Our target is the F-box protein At1g48060 from Arabidopsis thaliana. The site is a patch of strands rich in phenylalanine, together with a short stretch of helix and several loops carrying charged side chains.

Here is the target: MKPQEEEEKNENMARKRSKSSSSLSIPLDIATDIFLRLPAKSVVRFSCVAKHWSSITTAPYFTNSFETRPNLLFFFKEADRFFVVTVPKPNRRPNESVSHTSSQILDSYQTPYPKHSCFTIKTESVHGLICFQRGTKPIVWNPTMRKFKPLRKPDKSWESLTVFLGYDPLERTHKVVAMPCDKASDECRILTLGSADQESWRTVKTNYKHHPSRGNRKNNYGPCRCINGVLYYLAEIDRHRLIGKFAFLGHSNVKNSLPMWVLEGEKKGEWSTYNFLPLSHYDRRLEFHFKLIGITNDGELIYVPNTVFKTFEVIYIDPIRKTFSLVKYEGVADKGFRQRNGLGEDKPLRGIQYSPNHVETLLSL

And here is the starting binder, a nanobody: DVQLVESGGGLVQPGGSLRLSCVASGFTFDWWSMGWVRQAPGKGLEWVSDISYRGEKGYADSVKGRFAISRDNAKNTLYLQMNRLKPEDTAVYYCAAQMEITFDGEWTFDYAGQGTQVTVSS

We number sequentially along each chain, not by an antibody scheme. However plausible they look, all the structures and binding effects here are computed, not measured.

At the start, the binder's Trp31, Trp32 and Tyr53 lie around the target's Phe288 and His289. Its Asp50 and Ile101 meet the target's Arg350, and its Phe103 rests among the phenylalanines of the strands. Each round makes substitutions in the running best and is compared with it.

Round one, Ser52Leu, is predicted to impair binding. Serine lies against the target's Phe309, and leucine keeps that contact while reaching Thr307. Some contacts appear elsewhere, but the binder's Trp47, Tyr53 and Glu100 each lose packing. Perhaps the bulkier side chain shifts how the nanobody sits.

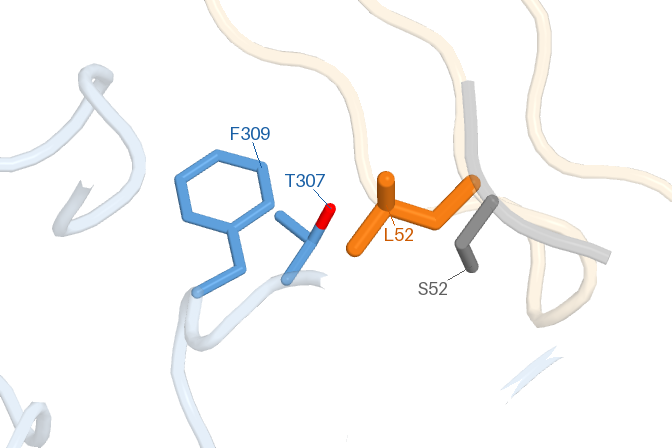
Ser52Leu beside the target's Thr307 and Phe309, with the old side chain gray, the new one orange and target residues blue. The close-ups each come from a single predicted structure, whose polar contacts are dashed; the text goes by what most predictions agree on, which may be fewer bonds.

In round two, Gly58Asn + Ile101Val gives a far poorer predicted binder. Gly58 only grazed the target, while Ile101 leaned on its Arg350 and shared a backbone hydrogen bond with its Gly351. The variant cannot be placed reliably, so we have no new contacts to read.

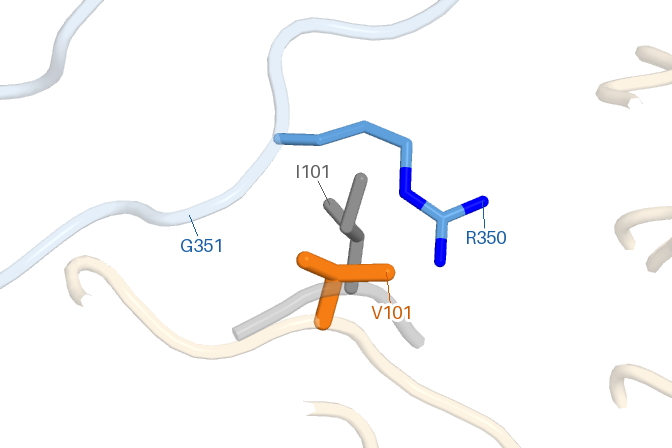
Ile101Val with the target's Arg350 and Gly351.

Round three, Asp50Lys + Ile101Val, is far less likely to bind, by the model, and again has no dependable pose. Asp50 formed a salt bridge with the target's Arg350. Lysine would put like charges together, a plausible penalty, though we cannot separate it from the valine's effect.

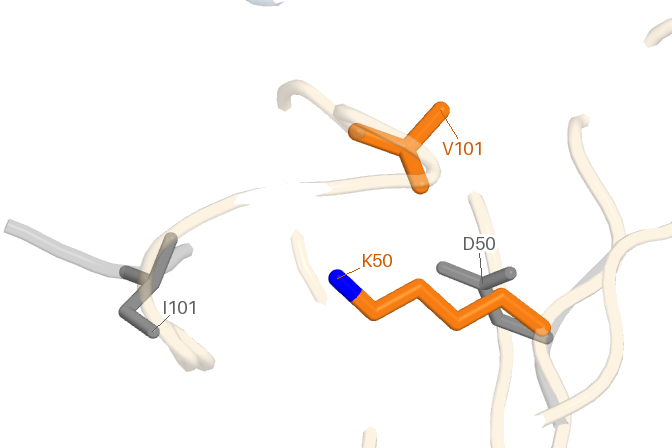
Asp50Lys + Ile101Val, with the old binder laid onto the new pose.

In round four, Gly58Glu + Ile101Val is predicted to impair binding severely, and its placement is also uncertain. Glutamate might be unwelcome near the target's Asp346. Notice, though, that these three variants share Val101, one carbon smaller than isoleucine. That makes it a suspect, but it is never tested alone.

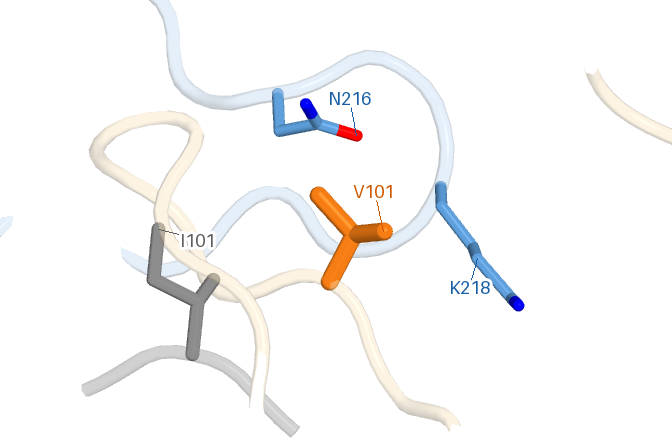
Ile101Val near the target's Asn216 and Lys218, with the old binder laid onto the new pose.

Round five, Tyr53Arg, makes a much poorer predicted binder. The tyrosine rested against the target's Arg285 and His289; with arginine, no convincing pose emerges. Giving up a ring and bringing positive charge toward Arg285 could both contribute. The starting design remains the running best.

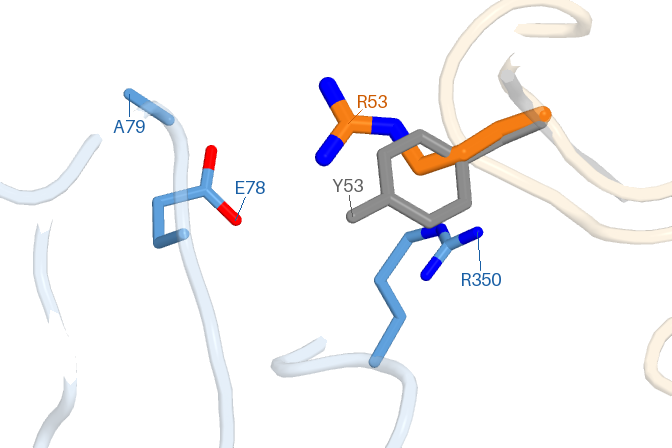
Tyr53Arg near the target's Glu78, Ala79 and Arg350, with the old binder laid onto the new pose.

Round six, Trp32His, is predicted to improve binding, and we carry it forward. Both rings pack against the target's Phe288. Elsewhere, the binder's Glu106 gains a salt bridge to the target's Arg217, while its Trp47 leaves the target's Arg350. The smaller, more polar ring may fit more easily, although the local contacts don't show why.

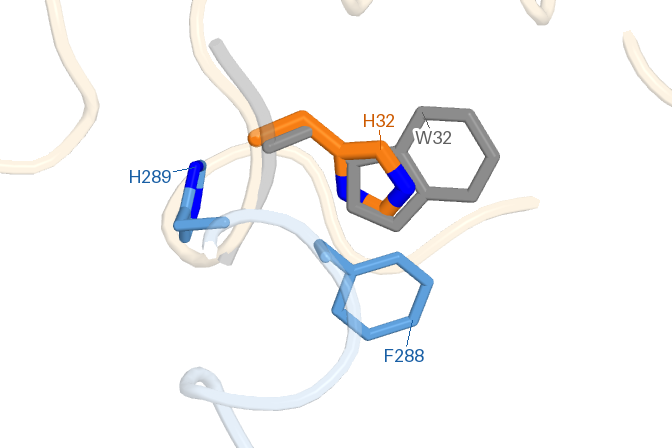
Trp32His beside the target's Phe288 and His289.

With Asp30Leu, in round seven, the design is less likely to bind, by the model. Aspartate just brushed the target's Arg285, and leucine finds no lasting partner. Contacts rearrange elsewhere, but a simple reading is that we lose a loose charge attraction and leave a greasy side chain exposed. Asp30 stays.

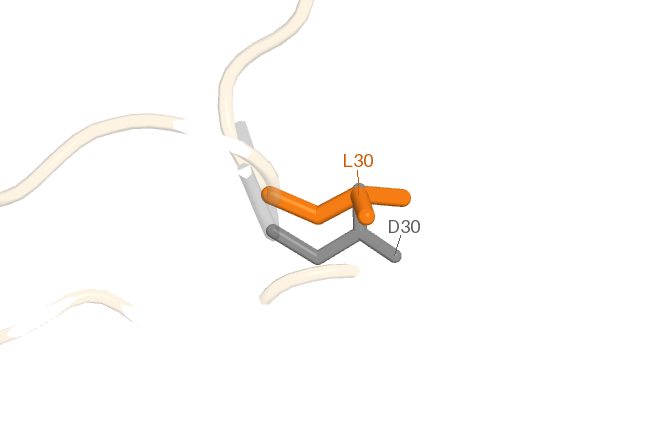
Asp30Leu, with no target residue close enough to draw.

Round eight, Asp104Glu, yields a slightly better predicted binder and becomes the running best. Going into this round, Asp104 has a salt bridge to the target's Arg217. The longer glutamate lies against the target's Thr120 instead, and the binder's Glu106 also loses its bridge to Arg217. These contacts don't readily explain the small gain.

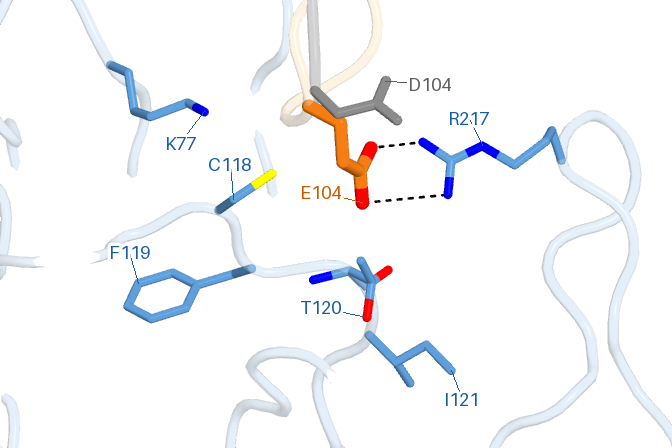
Asp104Glu among the target's Lys77, Cys118, Phe119, Thr120, Ile121 and Arg217.

In round nine, Met99Leu + Phe103Trp leaves predicted binding about the same, so we keep neither. Position 99 retains its backbone hydrogen bond to the target's Arg350. Tryptophan keeps phenylalanine's contacts and also reaches the target's Tyr113 and Phe119, hydrogen bonding to the former and to the backbone of the latter. But the binder's Ile101 loses its backbone bond to the target's Gly351, so gains and losses may cancel.

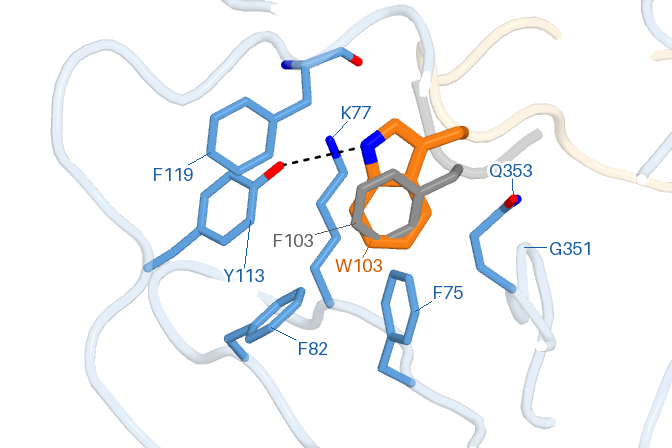
Phe103Trp among the target's Phe75, Lys77, Phe82, Tyr113, Phe119, Gly351 and Gln353.

Round ten, His32Ile + Met99Gln, is far less likely to bind, by the model. Ile32 still touches the target's Phe288, and the backbone of Gln99 still bonds to its Arg350. Other contacts shift, including lost packing on the target's Arg284, Asn306 and Asp346. Position 32 may prefer a ring, or position 99 a nonpolar side chain; this pair cannot tell us which.

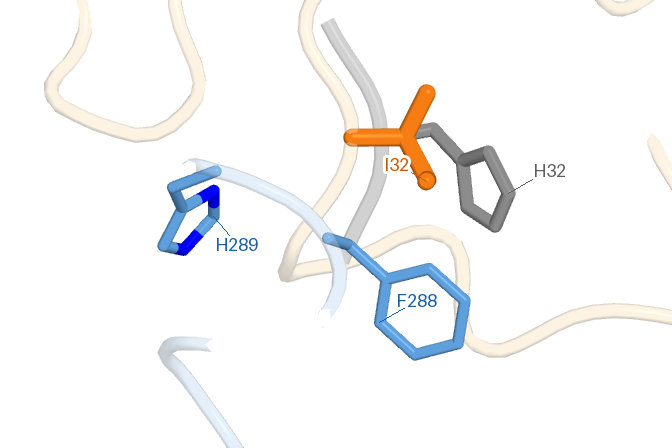
His32Ile beside the target's Phe288 and His289.

In round eleven, Met99Ile + Phe103Trp is predicted to improve binding slightly, and both join the running best. Ile99 preserves the backbone bond to the target's Arg350. Trp103 stays on the aromatic patch, reaches the target's Ile121 and hydrogen bonds to the backbone of its Phe119, which a phenylalanine ring cannot do. The bond to the target's Gly351 is again lost. This design differs from round nine's only at position 99, so alongside Trp103, isoleucine seems marginally preferable to leucine, perhaps because its branching steadies the loop.

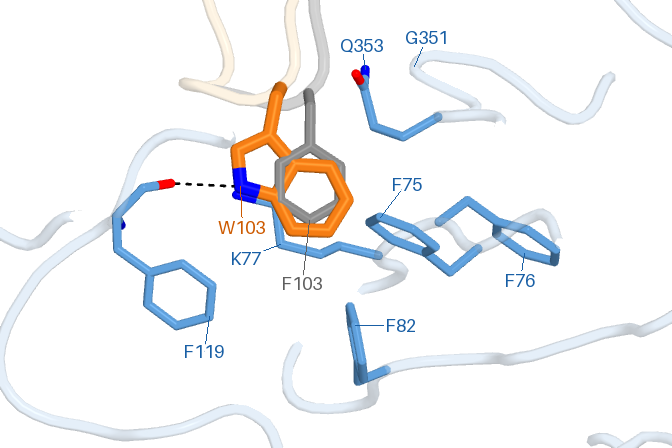
Phe103Trp among the target's Phe75, Phe76, Lys77, Phe82, Phe119, Gly351 and Gln353.

Round twelve, Trp107Tyr, gives a comparable predicted binder and is not kept. Tryptophan lay against the target's Arg350, whereas tyrosine only skims its Arg217. Packing on the target's Ile121 goes too, but the binder's Ile101 regains its backbone bond and its Thr108 meets the target's Arg217, which may compensate.

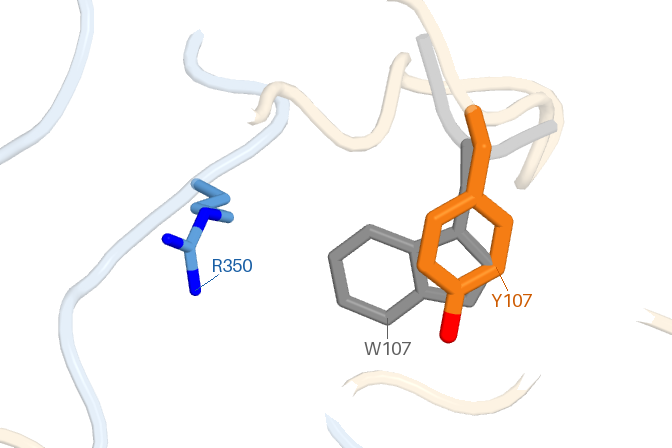
Trp107Tyr with the target's Arg350.

Glu56Val, in round thirteen, is predicted to impair binding. Valine keeps glutamate's contact with the target's Phe309 and adds Lys310, while packing on the target's Asn306 and Ile121 is lost elsewhere. Removing a negative charge near that lysine may cost more than the added packing returns.

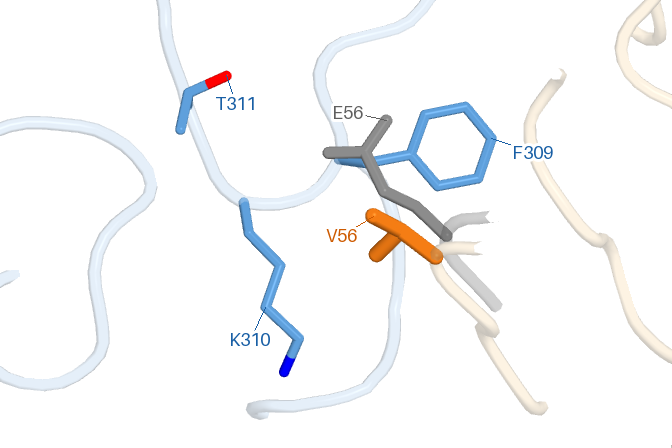
Glu56Val beside the target's Phe309, Lys310 and Thr311.

In round fourteen, Gly58Ile makes a poorer predicted binder. Where glycine hardly reached the target, isoleucine presses against its Phe309, Lys310, Asp346, Lys347 and Pro348. Yet the binder's neighboring Tyr59 loses its backbone hydrogen bond to Asp346, and its Trp47 and Glu56 lose packing. The added bulk seems to displace its neighbors.

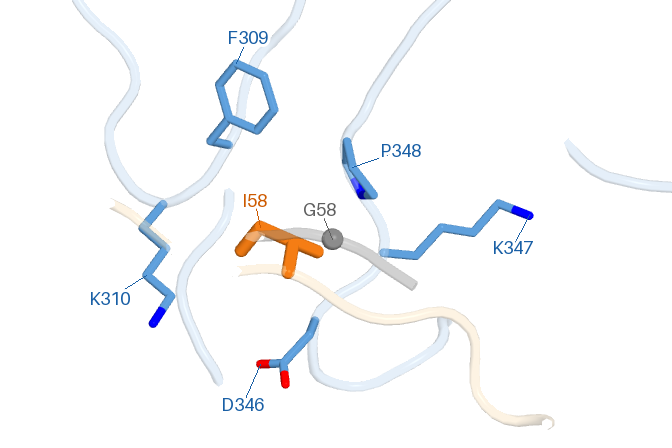
Gly58Ile among the target's Phe309, Lys310, Asp346, Lys347 and Pro348.

So the best of the series comes from round eleven. It carries Trp32His + Met99Ile + Phe103Trp + Asp104Glu and is a far better predicted binder than the start, with a confidently modelled interface.

Here is its sequence: DVQLVESGGGLVQPGGSLRLSCVASGFTFDWHSMGWVRQAPGKGLEWVSDISYRGEKGYADSVKGRFAISRDNAKNTLYLQMNRLKPEDTAVYYCAAQIEITWEGEWTFDYAGQGTQVTVSS

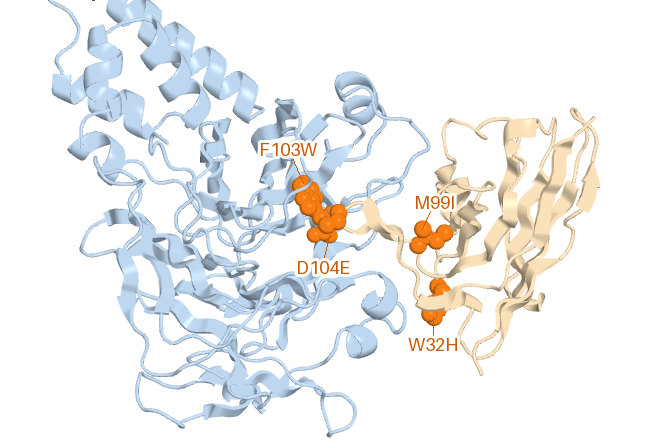
The whole final complex, with the target pale blue, the binder pale orange and the side chains that differ from the start as orange spheres.

What, then, does this target want? Against its Phe75, Phe76 and Phe82, the predictions favor a large aromatic at binder position 103, with a slight edge for tryptophan paired with Ile99, and for glutamate at 104. Around its Arg285, Phe288 and His289, they favor the binder's rings: Trp31, Tyr53, and histidine over tryptophan at 32. At its Arg350, the best designs keep the binder's acidic Asp50 and hydrophobic Ile101, while position 107 accepts tryptophan or tyrosine.

Near the target's Phe309, the predictions favor keeping the binder's Ser52 and Gly58 small and its Tyr59 backbone bonded to the target's Asp346. They argue against swapping the binder's acids at 30 and 56 for hydrophobic residues, and against arginine at 53. Less certainly, because these substitutions came in pairs, they also disfavor Lys50, Val101, and Ile32 with Gln99.